# Fitting a nanobody to a bAvd-like domain

A tyrosine sits among leucines on the helical surface of a bAvd-like domain-containing protein from Desulfobacterales, near a run of acidic residues. This mixed surface is the target site for a nanobody.

Target sequence: MTLQTGDIHALTRVYDLLLWIIPVLEKYPKTQKFLLADRIETGLLDIQDLLLQAVYTKQKLQALHQSNMRLEQIRFLIRLSKDLRFLGLKQYEHASGRVDEIGREIGGWIRHCRGRETQ

Starting nanobody: QVQLQESGGGLVQAGGSLRLSCAKSGRPLILYYMGWFRQAPGKEREFVAAIRLFFGITNYADSVKGRFTILRDKGMNTAYLQMNSLEPEDTAVYYCAATLGRSLTLSSAAFWGQGTQVTVSS

Predicted starting complex, target first:
């Protein structure tokens, strides 16, 4: 039953990550807010937009694959944030775990769409 | 779906002030921009102001610069338009708008409010 609401799950996970991470990003050093923090926030908002487009379009796979590509970029930027000490280890582990969860939801959505394609 | 609800419109004398509010409700999405457009009788809907919710970066139409200020709350669910030194030419229906994309234009706005009337008498 979760597959017929898989688009809702992916969107919910992205929303929850945005809610959690935006206050964290606001605490980055001023010199990095307009570089690293901006890229993380805008990348997550781009994923939110792509997933919403996937809800309303027949060509869902293109938006879903683009979301995956953006998510890999976000994973890299979150690791960079930890390496530069803008995130603590616990914050990094939490953010990384949420990114992994979003990836699993998008992957499940892709499999669902491919299953409907073969029908 | 995301819903936008304006409030704060009304009748004011020239030189006066009004503060409009726009509250987001419905589907839990983080908006990129919130802002206002306006439409005077017999004219096209035009851009007034926008704010990027994360950074608070603002943009204004030339006709309102220095008189209007767009603000947001910390929760990023409400945007405000403080309108000072109002002129009869500011009379219009004011529409709240929002987007998930990187620009707020008539064609890019994903969500619209129903509008609130602002009337400036001489």
């Amino acid at each position: 039953m979760t597959l017929q609401t898989g688009d809702i799950h992916a969107l919910t996970r992205v929303y929850d990550l945005l809610l959690w991470i935006i206050p964290v990003l606001e605490k980055y050093p001023k010199t990095q807010k307009f570089l690293l923090a901006d890229r993380i926030e805008t990348g997550l908002l781009d994923i939110q937009d792509l997933l919403l487009q996937a809800v309303y379009t027949k060509q869902k796979l293109q938006a879903l694959h683009q979301s995956n590509m953006r998510l890999e970029q976000i994973r890299f930027l979150i690791r960079l944030s930890k390496d530069l000490r803008f995130l603590g280890l616990k914050q990094y582990e939490h953010a990384s775990g949420r990114v992994d969860e979003i990836g699993r939801e998008i992957g499940g959505w892709i499999r669902h769409c491919r299953g409907r394609e073969t029908q | 779906q995301v819903q936008l609800q304006e409030s704060g419109g009304g009748l004011v004398q020239a030189g006066g002030s009004l503060r409009l509010s726009c509250a987001k409700s419905g589907r839990p999405l983080i908006l990129y921009y919130m802002g206002w457009f306006r439409q005077a009788p017999g004219k096209e809907r035009e851009f007034v102001a926008a704010i990027r919710l994360f950074f608070g970066i603002t943009n204004y139409a030339d006709s309102v610069k220095g008189r209007f200020t767009i603000l947001r709350d910390k929760g990023m669910n409400t945007a405000y338009l403080q309108m000072n030194s109002l002129e009869p030419e500011d009379t219009a229906v004011y529409y709240c708008a929002a987007t998930l994309g990187r620009s707020l234009t008539l064609s890019s706005a994903a969500f619209w409010g129903q509008g609130t009337q602002v009337t400036v008498s001489s």

Every structure and every effect on binding described here comes from computation, not from measurement. Each design mutates the parent, the best design so far. Mutated residues belong to the binder, and the residues they touch to the target. Numbering is sequential along each chain, and CDR1, CDR2 and CDR3 are the binding loops.

## Design 1: Arg27 to Glu, Ile30 to Thr, Ile57 to Val, Arg102 to Glu

In CDR1, Arg27 grazes the target, while Ile30 rests on Tyr15, Leu18 and Leu45 and hydrogen-bonds to Gln48 through its backbone. Ile57 in CDR2 meets target Phe34, and Arg102 in CDR3 forms a salt bridge with Asp46.

The design ranks far worse, and no reliable complex emerges. Reversing two positive charges near an acidic surface is a plausible cause.

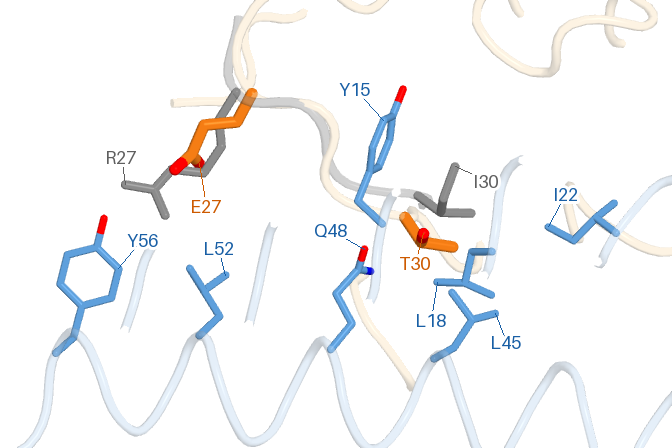
Ile30 to Thr and Arg27 to Glu are overlaid on the parent's pose near target Tyr15 and Leu52, with old side chains gray, new ones orange and target residues blue. Here and below, any dashes link polar atoms that lie close in one sampled model; the text goes by what most predictions agree on, which may be fewer bonds.

## Design 2: Arg27 to Phe, Pro28 to Gln, Leu29 to Met, Ile30 to Val

All four mutations fall in CDR1, where Pro28 and Ile30 lie against target Tyr15 and Leu29 against Gln48.

Predicted binding is weaker. Yet the main contacts persist, Phe27 packs against target Leu3 and Leu11, and Met29 adds Leu52. The contacts do not explain the loss.

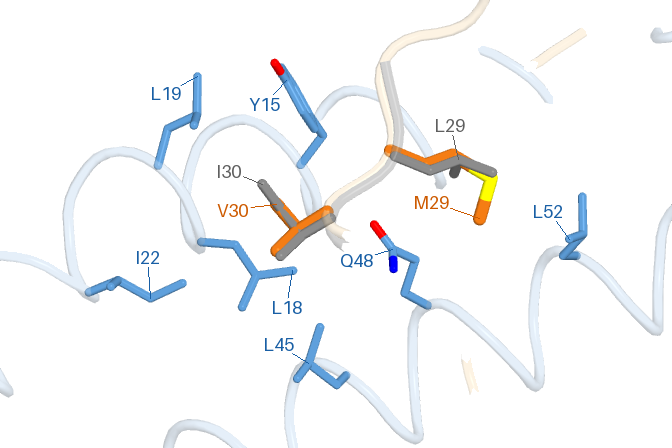
Ile30 to Val and Leu29 to Met appear beside target Tyr15, Gln48 and Leu52.

## Design 3: Ile30 to Val, Tyr32 to Ser, Ile57 to Thr, Ser103 to Pro

Three contacting side chains shrink: Ile30 by target Tyr15, Tyr32 in CDR1 over Thr42 and Leu45, and Ile57 on Phe34. Ser103 in CDR3 has no lasting partner.

The design ranks worse. Val30 keeps its contacts, but Ser32 and Thr57 only brush the target, so lost packing is the likely cost.

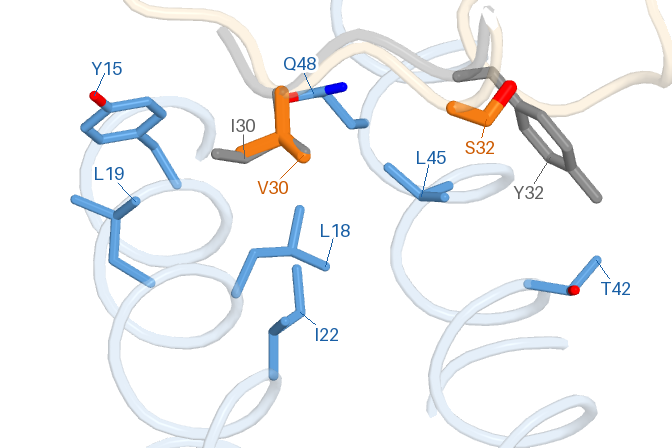
Ile30 to Val and Tyr32 to Ser appear with target Tyr15, Thr42 and Leu45.

## Design 4: Pro28 to Glu, Ile30 to Val, Phe54 to Ser, Leu100 to Ile

Pro28 and Ile30 share target Tyr15. Phe54 in CDR2 spans Ile22, Leu25, Glu26 and Glu41, and Leu100 in CDR3 leans on Asp49.

The modelled interaction gets stronger, and this design becomes the parent. Three positions keep their partners, while Ser54 retains target Ile22 and hydrogen-bonds to Glu41. A hydroxyl may suit that carboxylate better than a ring does, although no mutation is tested alone.

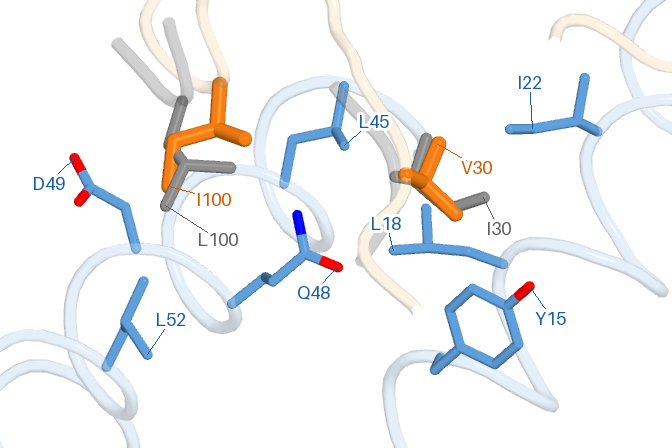
Ile30 to Val and Leu100 to Ile appear with target Tyr15, Leu45 and Asp49.

## Design 5: Leu29 to Met, Tyr32 to Phe, Ser54 to Trp, Arg102 to Trp

Leu29 touches target Gln48, and Tyr32 covers Thr42 and Leu45. Ser54 and Arg102 make polar contacts with Glu41 and Asp46, respectively.

Predicted binding is much weaker, and the nanobody cannot be placed with confidence. The two tryptophans may crowd the interface while depriving those acids of partners.

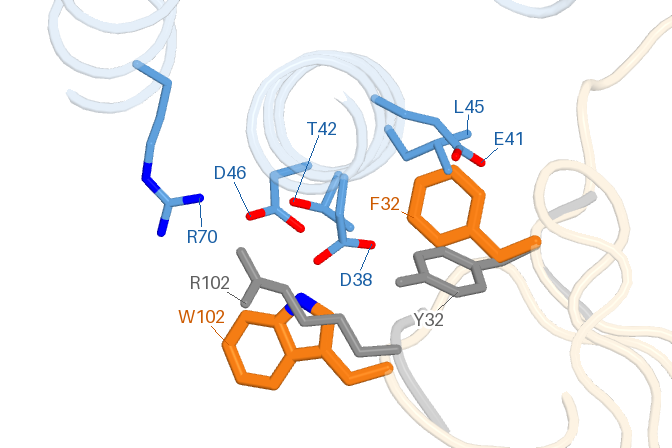
Arg102 to Trp and Tyr32 to Phe are overlaid on the parent's pose near target Thr42, Leu45 and Asp46.

## Design 6: Glu28 to Pro, Ser54 to Leu, Thr99 to Ser, Ile100 to Leu

Glu28, on target Tyr15, and Ile100, on Asp49, revert to their starting identities. Ser54 gives up its hydroxyl beside Glu41. Thr99 in CDR3 has no regular contact.

The ranking is essentially unchanged, and the parent stays. Leu54 packs broadly and bonds to target Glu41 through its backbone, but Leu100 loosens and binder Arg72 loses a salt bridge to target Glu26. Gains and losses may cancel.

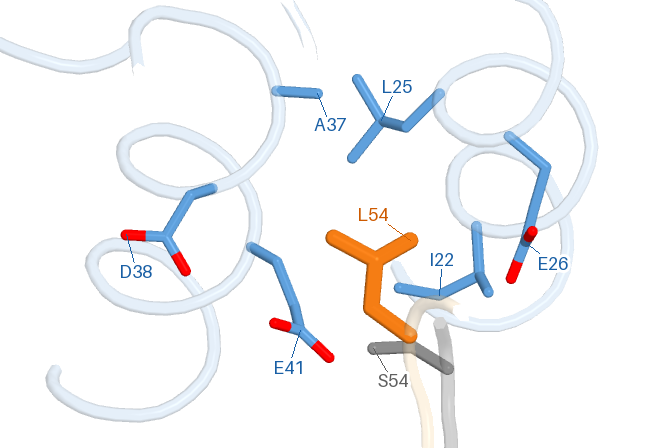
Ser54 to Leu appears among target Ile22, Leu25, Glu26 and Glu41.

## Design 7: Leu29 to Ile, Val30 to Ile, Arg52 to Glu, Phe55 to Tyr

Leu29 and Val30 both meet target Gln48. In CDR2, Arg52 forms salt bridges with Asp38 and Glu41, and Phe55 lies against those acids, Glu26 and Ala37.

The set is expected to hurt greatly, and it yields no dependable pose. The likeliest culprit is Glu52, which would face two like charges.

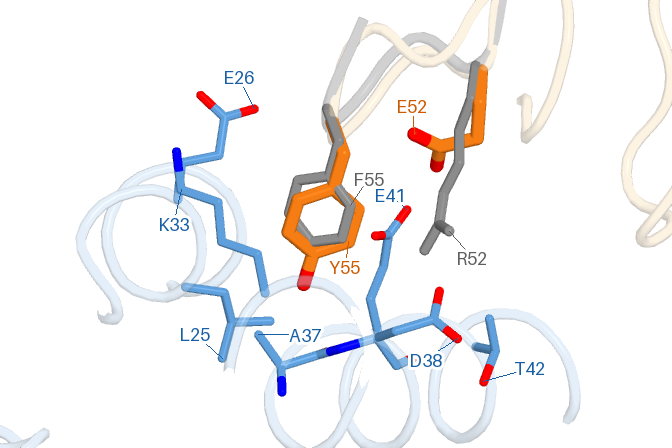
Phe55 to Tyr and Arg52 to Glu are overlaid on the parent's pose near target Asp38 and Glu41.

## Design 8: Leu29 to Tyr, Val30 to Trp, Phe55 to Lys, Ile100 to Lys

Aromatic residues replace Leu29, on target Gln48, and Val30, among Tyr15, Leu18 and Leu45. Lysines replace Phe55, by Ala37, and Ile100, by Asp49.

The design ranks far worse, with its placement unresolved. Tryptophan is probably too large for the space Val30 fills, though any of the four could contribute.

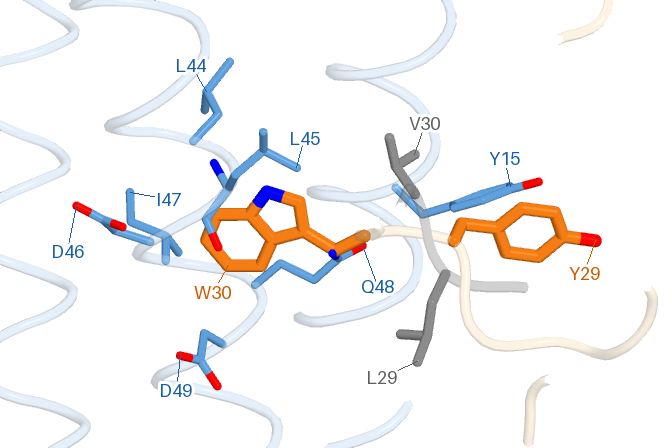
Val30 to Trp and Leu29 to Tyr are overlaid on the parent's pose near target Tyr15, Leu45 and Gln48.

## Design 9: Arg27 to Met, Phe55 to Trp, Ser108 to Asn, Ala110 to Arg

Arg27 skims target Leu52 and its neighbours, and Phe55 contacts Glu26, Ala37, Asp38 and Glu41. Ser108 and Ala110 in CDR3 lack stable contacts.

Predicted binding is stronger, and all four mutations pass into the new parent. Met27 settles on target Leu52, Trp55 trades Glu41 for Lys33 and Phe34, and Arg110 forms a salt bridge with Asp49. Together these seem to outweigh the loss of binder Arg72's bridge to target Glu26.

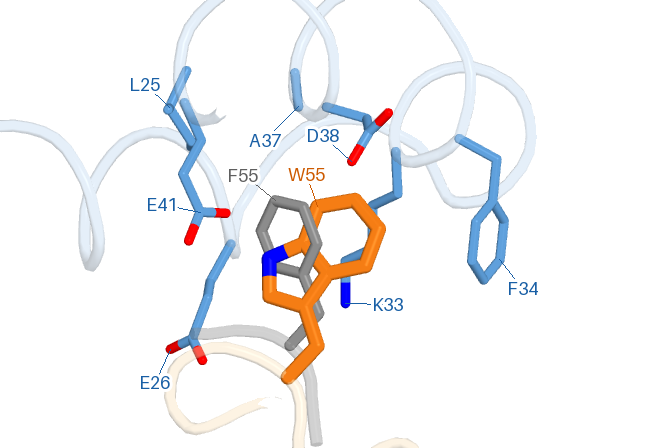
Phe55 to Trp appears with target Glu26, Lys33, Phe34 and Ala37.

## Design 10: Leu29 to Gln, Ile57 to Val, Ile100 to Leu, Arg110 to Pro

Leu29 now touches target Leu11 as well as Gln48. Ile57 meets Phe34, and Ile100 and Arg110 both engage Asp49.

The modelled interaction gets much weaker, leaving no trustworthy pose. Proline cannot keep the salt bridge and may distort CDR3, while Gln29 may sacrifice hydrophobic packing.

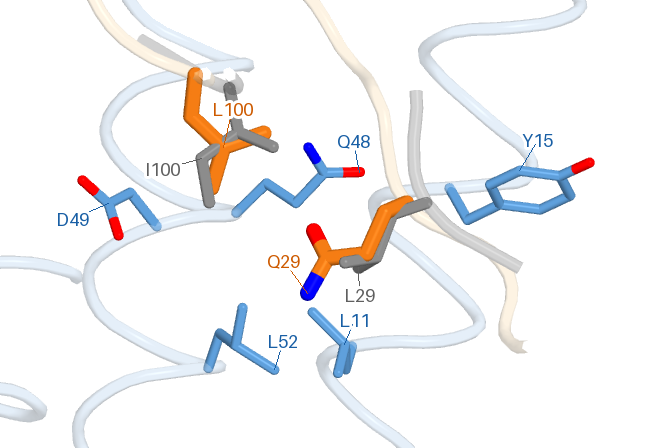
Leu29 to Gln and Ile100 to Leu are overlaid on the parent's pose near target Leu11, Gln48 and Asp49.

## Design 11: Gly101 to Asn

Gly101 in CDR3 has no side chain and makes no consistent contact with the target.

The mutation is expected to help, and it joins the parent. Asn101 packs against target Leu45 and hydrogen-bonds to Asp46. Here the gain belongs to one mutation, probably because a compact amide can both fill space and donate a hydrogen bond to the acid.

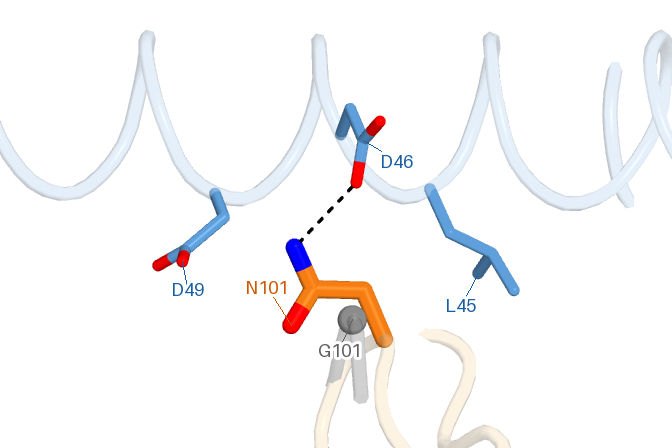
Gly101 to Asn appears beside target Leu45, Asp46 and Asp49.

## Design 12: Val30 to Ile, Tyr32 to Ser, Trp55 to Gly, Arg110 to Gln

Val30 and Tyr32 share target Leu45, Trp55 covers the patch around Phe34, and Arg110 pairs with Asp49.

The design ranks far worse, and its binding geometry is uncertain. Removing two rings and a salt bridge probably leaves too little to hold it in place.

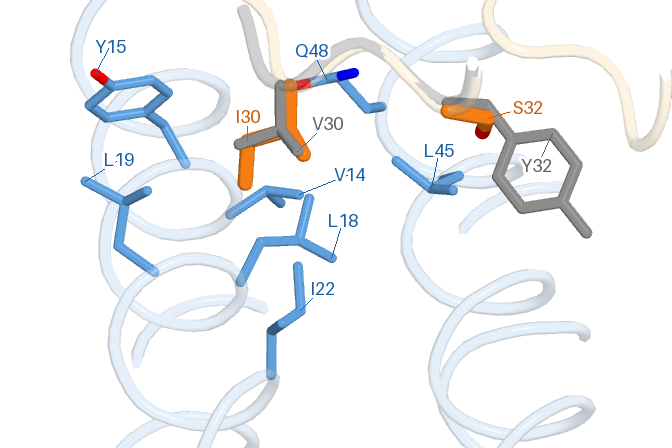
Val30 to Ile and Tyr32 to Ser are overlaid on the parent's pose near target Tyr15, Leu18 and Leu45.

## Design 13: Tyr32 to Ser, Trp55 to Gly, Ile57 to Thr, Asn101 to Gly

Four side chains are trimmed: Tyr32 and Asn101 at target Leu45, and Trp55 and Ile57 at Phe34.

Predicted binding is far weaker. Ser32 scarcely reaches target Leu45, Gly55 offers only a backbone hydrogen bond to Glu26, and Thr57 and Gly101 disengage. Thinner packing across all three loops is the likely reason.

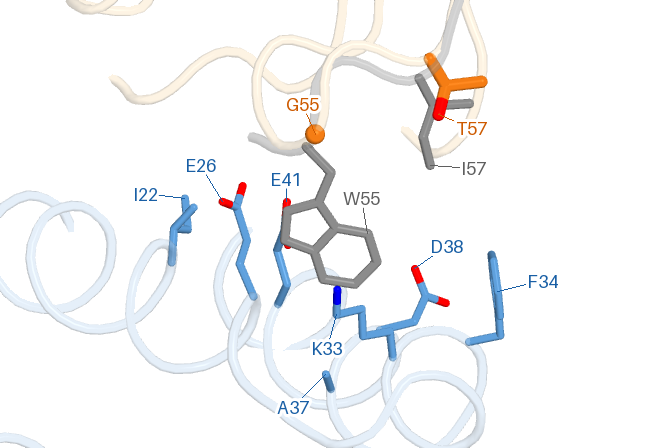
Trp55 to Gly and Ile57 to Thr appear with target Glu26, Lys33 and Phe34.

## Design 14: Tyr32 to Ser, Ile57 to Gly, Ile100 to Leu, Asn101 to Gly

Tyr32 and Asn101 again shrink at target Leu45, as does Ile57 at Phe34. Ile100, on Asp49, changes its branching.

The design ranks worse. Leu100 keeps its contact, but the shortened residues lose most or all of theirs, and binder Trp55 slips off target Phe34. Keeping that tryptophan may explain why the drop is smaller than in Design 13.

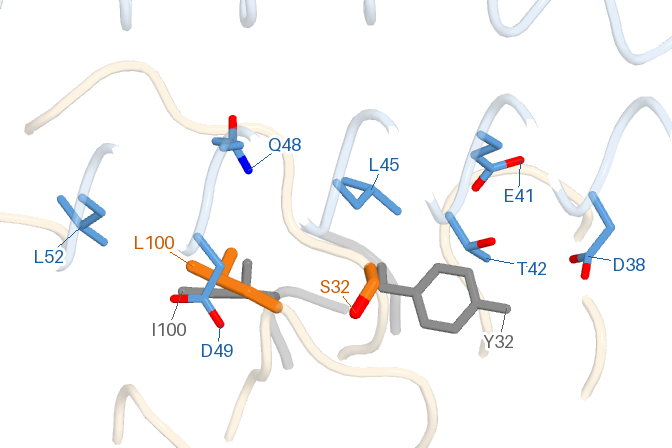
Ile100 to Leu and Tyr32 to Ser appear with target Thr42, Leu45 and Asp49.

## Design 15: Ile100 to Arg

Ile100 rests against target Asp49, and the mutation puts a long, positive side chain there.

The modelled interaction gets much weaker. Arg100 does form a salt bridge with target Asp49, plus hydrogen bonds to Gln48 and the Leu45 backbone, but binder Asn101 loses both its contacts. Arginine may displace a useful neighbour to reach an acid that binder Arg110 already serves.

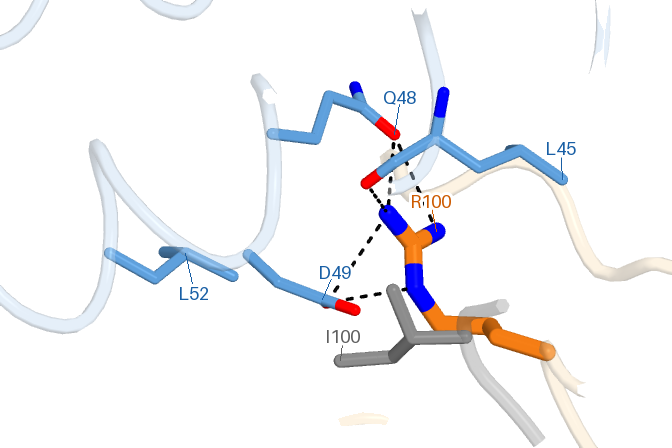
Ile100 to Arg appears with target Leu45, Gln48 and Asp49.

## The resulting nanobody

Design 11 is the best overall and ranks far better than the start. It combines the mutations of Designs 4 and 9 with Gly101 to Asn.

Final sequence: QVQLQESGGGLVQAGGSLRLSCAKSGMELVLYYMGWFRQAPGKEREFVAAIRLSWGITNYADSVKGRFTILRDKGMNTAYLQMNSLEPEDTAVYYCAATINRSLTLSNARFWGQGTQVTVSS

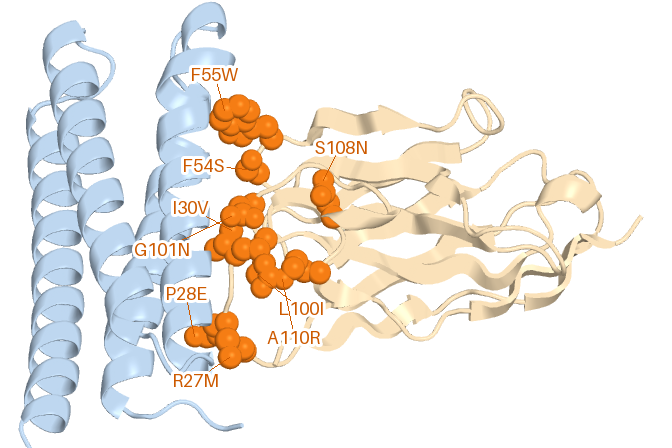
The final complex shows the target in pale blue and the binder in pale orange, with side chains that differ from the start as orange spheres.

In CDR1, the predictions favor a compact hydrophobic residue at position 30, against target Tyr15, Leu18, Leu19 and Leu45, and a tyrosine at 32 over Thr42 and Leu45. In CDR2, they favor Arg52 facing target Asp38 and Glu41, a hydrogen bond from position 54 to Glu41, and the bulk of Trp55 and Ile57 around Phe34. In CDR3, they favor an aliphatic residue at 100, with Asn101 and Arg110 engaging target Asp46 and Asp49, respectively.

They disfavor replacing the binder's salt-bridging arginines, stripping its packing side chains, and crowding positions 30 or 100. Only Gly101 to Asn and Ile100 to Arg are tested singly, so the other preferences are inferences from grouped mutations.